# Fitting a nanobody to a bacterial GNAT acetyltransferase

This site on a bacterial GNAT family acetyltransferase poses a mixed chemical problem. A helical face carries greasy side chains beside a lysine, while a nearby loop is rich in acids. A binder has to cover the first and find polar partners for the second.

Target sequence: MIKELENFEINEVLDIWLKTNIKAHNFIDKNYWINNYELVKTKYIPNSKTLVYKEHNISKGFVSIMNDSFIGALFVLEDYQGKGIGKSLIDYCKNLYPKLELSVYKENTSAVAFYRKCGFKIEKEMQCEDIPNKEYLMKWIK

Starting nanobody: QVQLQESGGGLVQPGGSLRLSCAASGTEGSLDIAGWYRQAPGKERELVASILSDDTTRYAESVEGRFTISRDNVKNTLYLQMNSLKPEDTAMYYCRDRLFGSWGQGTQVTVSS

The predicted pose of the binder on its target:
């Protein structure tokens, strides 16, 4: 079941964000994620539309959308990955918005493959503002 | 929603200067991690300069010493001071906000005699 984030769930979502990013991005120093935690908590989450995938009162993943088009975060807890939760969250977003955009680290090849299967296309490769890693900007249009 | 609008581009002779501005409107917290990119015809968009939430600045090697990025948090505006301009600096210049994924529409800089 997918529903909008409630206030009592915010810390749970932030924990998912931190743990999953550290695990998925072993090519990035984990301190990058730890040092950005407060910015995500105080500025990113309050200014986003966040949708949570829940089953039996367990939050298994979430997606956060900015500007009605930009997916700033899509994460599924490790124990629940590979079960279609990520695709369900993306499909829900596709029903809400006529276009979706995102940035994904080039070295995160599994995420790149996932978004391609979801119908996103690579628009360009870009340097990041804050770390030396490169990203793909990917788009989907209904 | 975060909206970005660039200004300050134009035609300038080699060795000249321009100052680009990027005004952000909409949501608090915009431009906390931000940058200027440029794209010449037929080339990939490249990062020129960035400024981080702690005011750390970074520059592409090709512009270091000539360009200066700055931010006015009261006006919610990002700046790029471009000095000693060269023909190879000719490009469309874009402002980007990393957290919101927002881009401006761009402002053209043309360096020619």
């Amino acid at each position: 079941m997918i529903k909008e984030l409630e206030n009592f769930e915010i810390n749970e979502v932030l924990d998912i964000w931190l743990k999953t990013n550290i695990k998925a991005h072993n090519f990035i120093d984990k301190n990058y994620w730890i040092n950005n935690y407060e910015l995500v908590k105080t500025k990113y989450i309050p200014n986003s539309k966040t949708l949570v995938y829940k089953e039996h009162n367990i939050s298994k993943g979430f997606v956060s959308i900015m500007n009605d088009s930009f997916i700033g975060a899509l994460f599924v807890l490790e124990d629940y990955q590979g079960k279609g939760i990520g695709k369900s969250l993306i499909d829900y977003c596709k029903n809400l918005y006529p276009k979706l955009e995102l940035s994904v680290y080039k070295e995160n090849t599994s995420a790149v493959a996932f978004y391609r299967k979801c119908g996103f296309k690579i628009e360009k490769e870009m340097q990041c503002e804050d770390i030396p890693n490169k990203e793909y900007l990917m788009k989907w249009i209904k | 929603q975060v909206q970005l609008q660039e200004s300050g581009g134009g035609l300038v002779q080699p060795g000249g200067s321009l100052r680009l501005s990027c005004a952000a409107s909409g949501t608090e917290g915009s431009l906390d991690i931000a940058g200027w990119y440029r794209q010449a015809p037929g080339k990939e968009r490249e990062l020129v300069a960035s400024i981080l939430s702690d005011d750390t600045t970074r520059y592409a090697e090709s512009v270091e010493g000539r360009f200066t990025i700055s931010r006015d948090n009261v006006k919610n505006t990002l700046y790029l001071q471009m000095n000693s301009l060269k023909p190879e600096d000719t490009a469309m210049y874009y402002c980007r906000d990393r957290l919101f994924g927002s881009w401006g529409q761009g402002t053209q800089v043309t360096v020619s005699s």

Each reported effect rests on a modelled interface, so structures and outcomes alike are computed, not measured. Numbering is sequential along each chain, with no antibody scheme. Each round edits the working design, the best nanobody so far.

## The helical face and the loop opposite

Round 1 makes E28V+L99W. In CDR1, Glu28 grazes target Asn47; in CDR3, Leu99 packs against target Leu39. The predicted effect on binding is favorable, and both edits are kept. Val28 rests on the target's Lys43 and Asn47, and Trp99 reaches its Trp17, Asn36, Val40 and Tyr44. The pair probably covers more nonpolar surface.

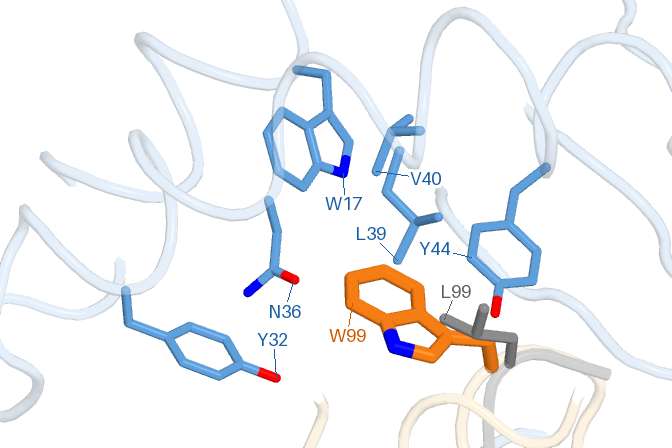
L99W near target Trp17, Asn36, Val40 and Tyr44, with the old side chain gray, the new one orange and target residues blue. Only one of the repeated predictions is pictured each time, with dashes for its possible hydrogen bonds; the text goes by what most predictions agree on, which may be fewer bonds.

Round 2 makes D32N+R58L. Asp32 in CDR1 forms a salt bridge with target Lys43 and a hydrogen bond with target Tyr44. Arg58 in CDR2 hydrogen-bonds to the target backbone at Cys128, Glu129 and Ile131. When the pair is introduced, predicted binding declines sharply, so it is dropped. Asn32 touches only target Leu39, and leucine's side chain cannot donate hydrogen bonds. Either loss could contribute.

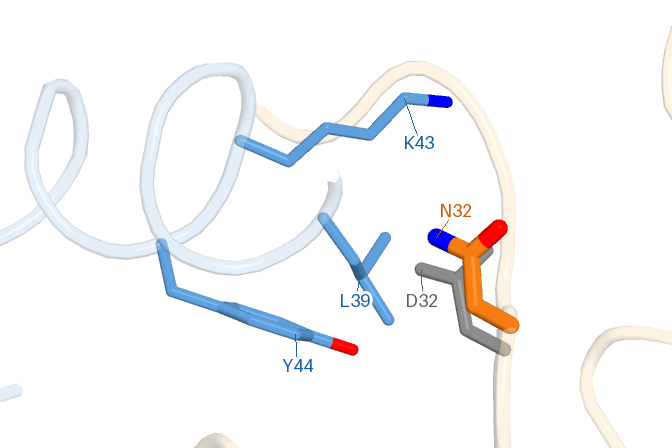
D32N beside target Leu39, Lys43 and Tyr44.

## CDR3 and the acidic loop

Round 3 makes R96Y+G101M in CDR3. Arg96 forms salt bridges with the target's Glu129 and Glu135 and a hydrogen bond with its Ser103; Gly101 brushes target Phe70. The prediction against the target: strongly unfavorable. The variant has no reliable pose and is discarded. Lost charge pairing and added bulk are both plausible causes.

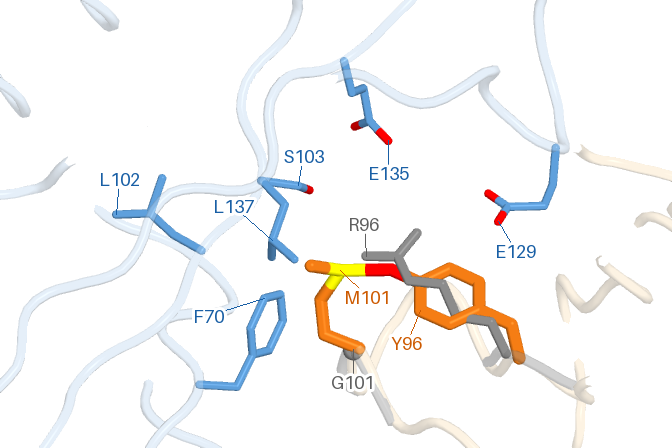
R96Y+G101M near target Phe70, Ser103, Glu129 and Glu135.

Round 4 makes T27K+S30T+R96I. In CDR1, Thr27 skims target Asn47 and Ser30 hydrogen-bonds to target Lys43, while Arg96 holds its two glutamates. The computed effect on binding is unfavorable, and none is kept. Lys27 and Thr30 find no lasting partner. Ile96 packs on target Glu129 but cannot offset its charge, which may explain part of the decline.

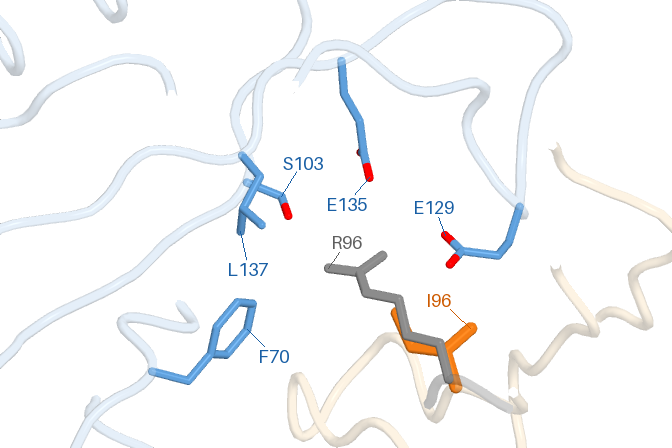
R96I near target Ser103, Glu129 and Glu135.

Round 5 makes R58I+W99L+S102N. Arg58 bonds to the target loop's backbone, Trp99 covers the helical face, and Ser102 in CDR3 hydrogen-bonds to target Asn67. With these edits, predicted binding falls steeply, and the working design stands. No dependable pose emerges, perhaps because two separate footholds weaken at once.

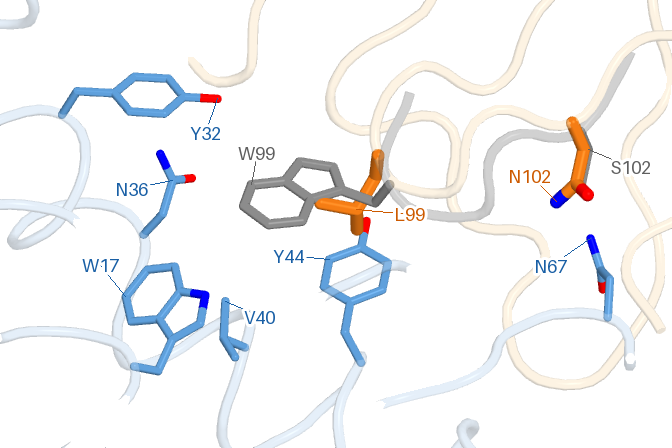
W99L+S102N laid onto the earlier design's pose, near target Trp17, Val40, Tyr44 and Asn67.

## Around the target's Glu129

Round 6 makes A34G+S50G. Ala34 in CDR1 just reaches target Glu129, while Ser50 in CDR2 packs on it and hydrogen-bonds to its backbone. The prediction: favorable, and both glycines carry forward. They make little contact themselves, but binder Tyr37 gains a hydrogen bond to that backbone, and binder Gly29 replaces Ser30 in bonding to target Lys43. Removing side chains may let the loop settle closer.

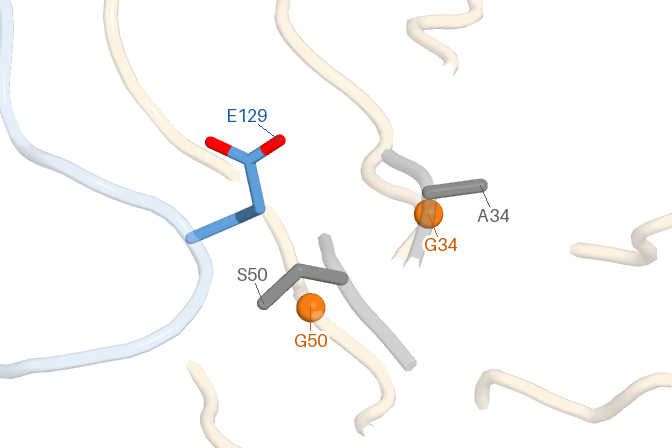
S50G+A34G beside target Glu129.

Round 7 makes G34R+R98Y+F100I. Gly34 lies near target Glu129. In CDR3, Arg98 forms salt bridges with the target's Glu129, Asp130 and Glu135, and Phe100 packs on its Tyr44 and Met66. The modelled effect on binding is very unfavorable, so all are dropped. Without a trustworthy pose, crowding, lost salt bridges and poorer packing cannot be told apart.

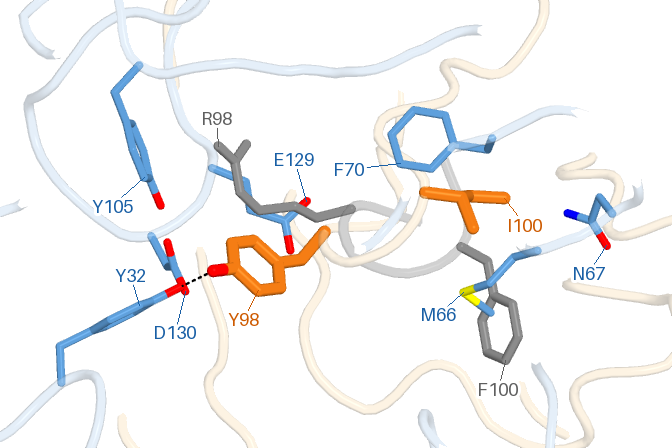
R98Y+F100I near target Met66, Tyr105, Glu129 and Asp130.

Round 8 makes G34Y+S53F. Gly34 has only its faint contact, and Ser53 in CDR2 hydrogen-bonds to target Asn36. When these enter the working design, predicted binding drops heavily, and neither stays. Phe53 packs on target Asn36 and Leu39, but Tyr34 adds little, and the bonds gained in round 6 vanish. The two rings may push the partners out of register.

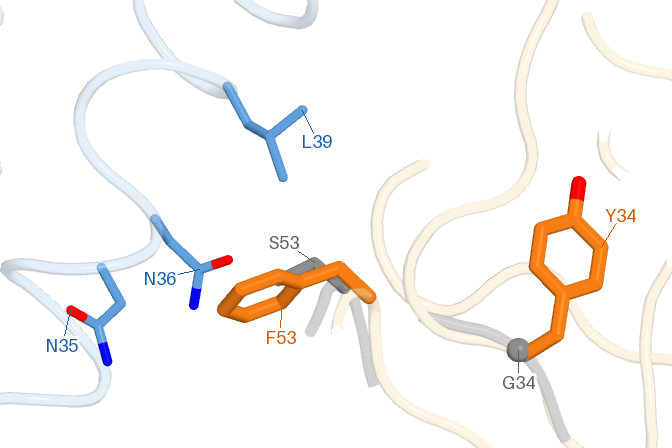
S53F+G34Y near target Asn35, Asn36 and Leu39.

Round 9 makes G34E+F100I, replacing the glycine by target Glu129 and the ring on target Tyr44 and Met66. The computed verdict: strongly unfavorable, and the pair is discarded. Ile100 keeps only Met66, and binder Asp32 loses its salt bridge. Glu34 brings an acid near an acid, but neutral and basic replacements also accompany declines, so size may be the common problem.

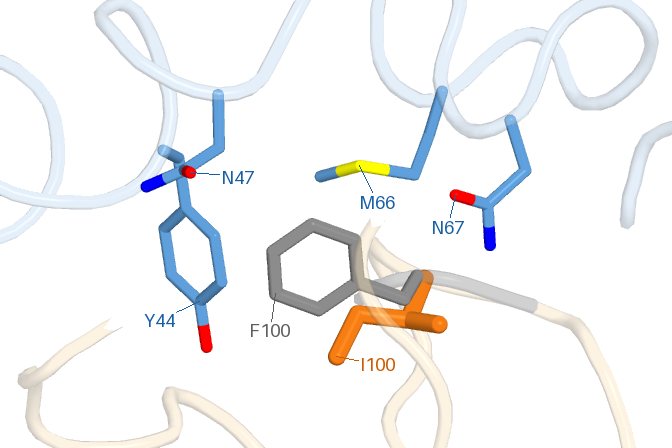
F100I near target Tyr44, Asn47, Met66 and Asn67.

## Between the target's Asp130 and its helices

Round 10 makes L52R+S53P+R98K. Leu52 in CDR2 packs on target Asp130, Ser53 bonds to target Asn36, and Arg98 pairs with three target acids. The predicted effect on binding is favorable, and all three are adopted. Arg52 adds a hydrogen bond to the Asp130 backbone, and Pro53 packs on target Leu39. Lys98 keeps the Asp130 salt bridge and hydrogen-bonds to target Tyr105. Extra positive charge and a stiffer CDR2 may help, though no edit is tested alone.

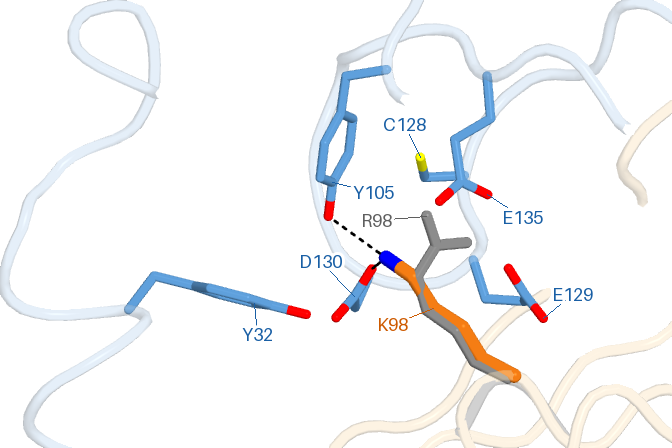
R98K near target Tyr105, Glu129, Asp130 and Glu135.

Round 11 makes K98T+F100Y. Lys98 engages the target's Tyr105, Glu129 and Asp130, and Phe100 lies on its Tyr44 and Met66. With the pair in place, predicted binding declines, so it is not kept. Tyr100 preserves the ring's contacts, while Thr98 hydrogen-bonds to Glu129 but loses Asp130 and Tyr105. That makes the shorter, neutral threonine the likelier cause.

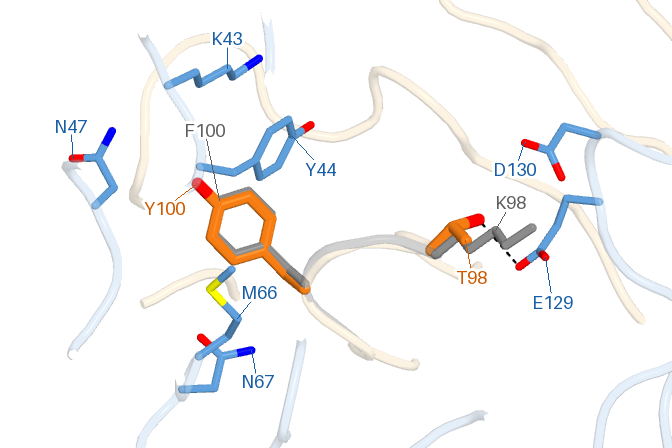
F100Y+K98T near target Tyr44, Met66, Glu129 and Asp130.

Round 12 makes V28N+D32M. Val28 packs on the target's Lys43 and Asn47, and Asp32 bonds to its Lys43 and Tyr44. The prediction: essentially no effect, and the working design stays. Asn28 hardly reaches Asn47, and Met32 packs only on target Leu39. The contacts do not explain this tolerance, but the salt bridge appears dispensable, which shifts suspicion in round 2 toward R58L.

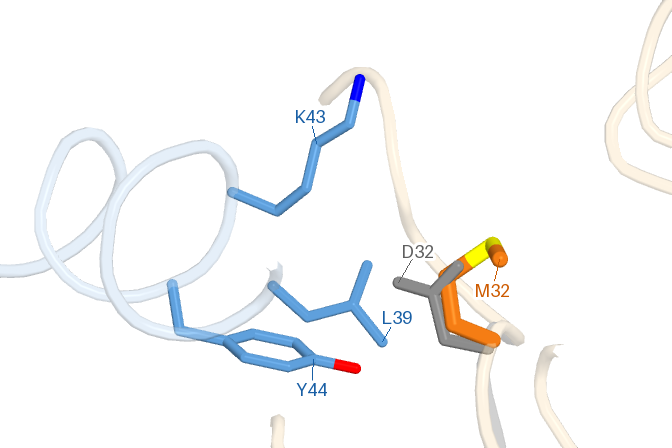
D32M beside target Leu39, Lys43 and Tyr44.

## The target's Phe70 and the neighboring acids

Round 13 makes G35Y+K98R+G101S. Gly35 in CDR1 grazes target Glu129, Lys98 pairs with target Asp130, and Gly101 brushes target Phe70. The computed effect on binding is severely unfavorable, and the edits are dropped. No reliable pose results. Earlier working designs accommodate Arg98, so the glycine replacements are more suspect.

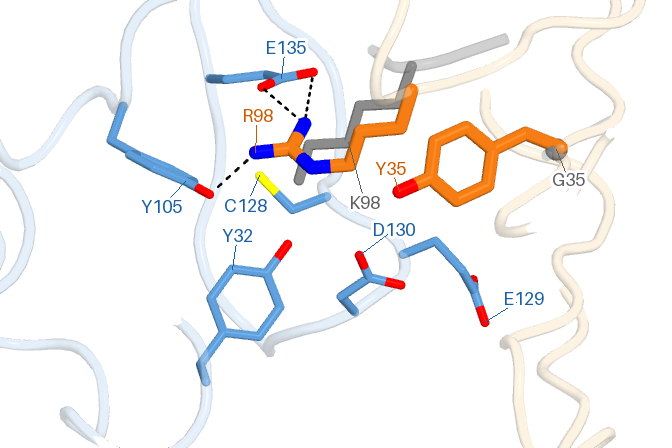
K98R+G35Y near target Tyr105, Glu129, Asp130 and Glu135.

Round 14 makes G35N+G101F, at the glycines lightly touching target Glu129 and Phe70. When both are introduced, predicted binding falls sharply, and neither is retained. The variant finds no settled pose. A lightly touching glycine need not mark spare room, since it may permit a close approach or an unusual backbone bend.

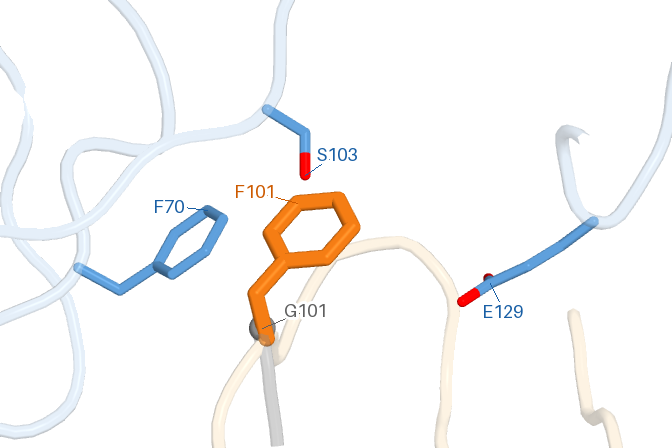
G101F near target Phe70, Ser103 and Glu129.

Round 15 makes G50P+G101E. Gly50 skims target Glu129, and Gly101 sits by target Phe70. The modelled result: strongly unfavorable, so the pair is discarded. Again the pose is uncertain. Proline may distort the binder's backbone, and Gly101 has now given way to small, large and charged residues with the same result, though never alone.

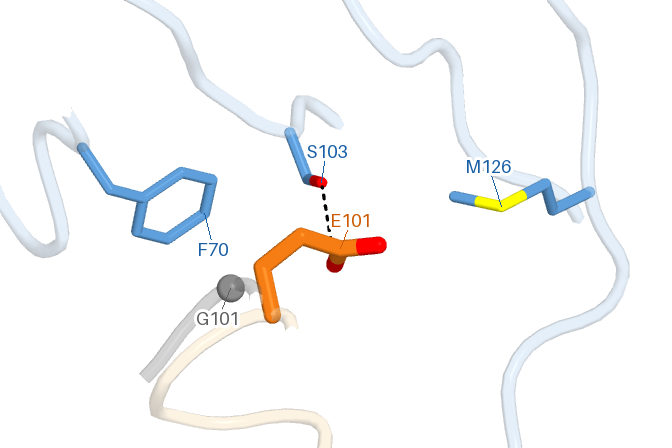
G101E near target Phe70, Ser103 and Met126.

Round 16 makes G29D+R52Y+R96H. Gly29 bonds through its backbone to target Lys43, Arg52 bonds to the backbone of target Asp130, and Arg96 pairs with target Glu129 and Glu135. The predicted effect on binding is very unfavorable, and none is kept. Asp29 has no stable contact, Tyr52 merely packs, and His96 trades both salt bridges for a hydrogen bond to Glu129. Removing two positive charges probably suits this acidic surface poorly.

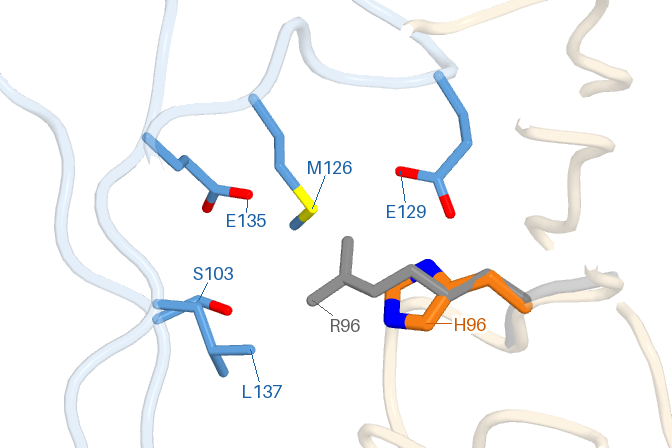
R96H near target Met126, Glu129 and Glu135.

Round 17 makes G34R+K98H. Gly34 lies by target Glu129, and Lys98 bonds to target Asp130 and Tyr105. With these edits, predicted binding declines steeply, and they are dropped. Arg34 takes over the Asp130 salt bridge and bonds to target Asn36, while His98 bonds to target Tyr32. Binder Gly29 and Asp32 lose their hold on target Lys43, suggesting that the new bonds come at the cost of overall fit.

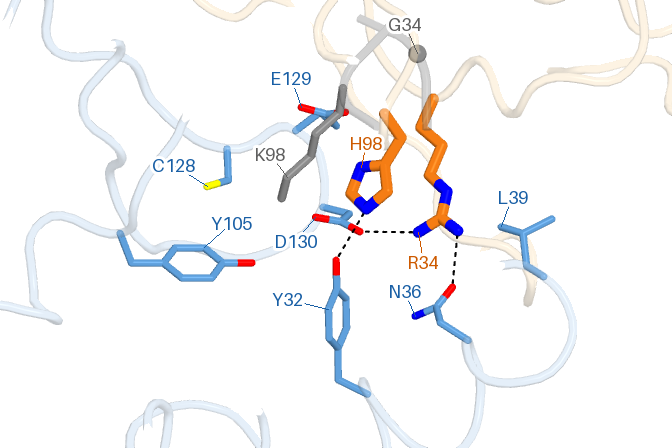
K98H+G34R near target Tyr32, Asn36, Tyr105 and Asp130.

## The whole interface

The best design comes from round 10 and carries E28V+A34G+S50G+L52R+S53P+R98K+L99W. It has a confidently modelled interface and is predicted to bind far better than the start.

Final nanobody: QVQLQESGGGLVQPGGSLRLSCAASGTVGSLDIGGWYRQAPGKERELVAGIRPDDTTRYAESVEGRFTISRDNVKNTLYLQMNSLKPEDTAMYYCRDKWFGSWGQGTQVTVSS

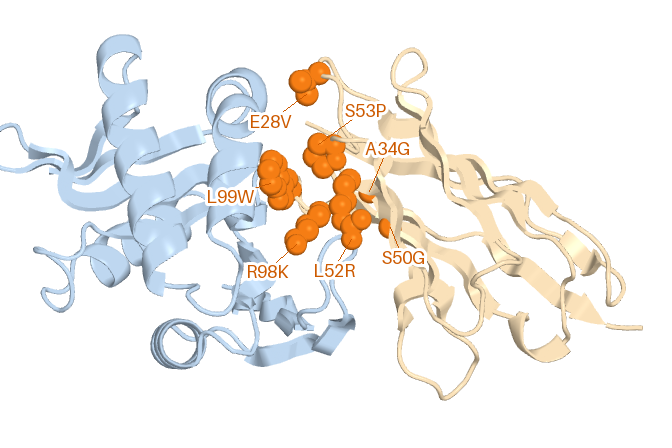
The final complex, with the target pale blue, the binder pale orange and side chains that differ from the start as orange spheres.

Along the target's acidic loop and nearby Glu135, the predictions favor long, basic binder side chains: Arg96 and Lys98 for salt bridges, and Arg52 and Arg58 for hydrogen bonds to the backbone. On the helical face and Met66, they favor aromatic rings at binder positions 99 and 100, with Val28 and Pro53 at the edges, although positions 28 and 32 appear tolerant. Unedited framework residues add support, with binder Tyr37 bonding to target Glu129 and binder Trp103 packing on target Met126.

The predictions also favor glycine at binder positions 34, 35, 50 and 101. They argue against adding bulk there, removing the charge at 58, 96 or 98, and replacing the ring at 100 with isoleucine. Because every round combines edits, these preferences are inferences from patterns across variants.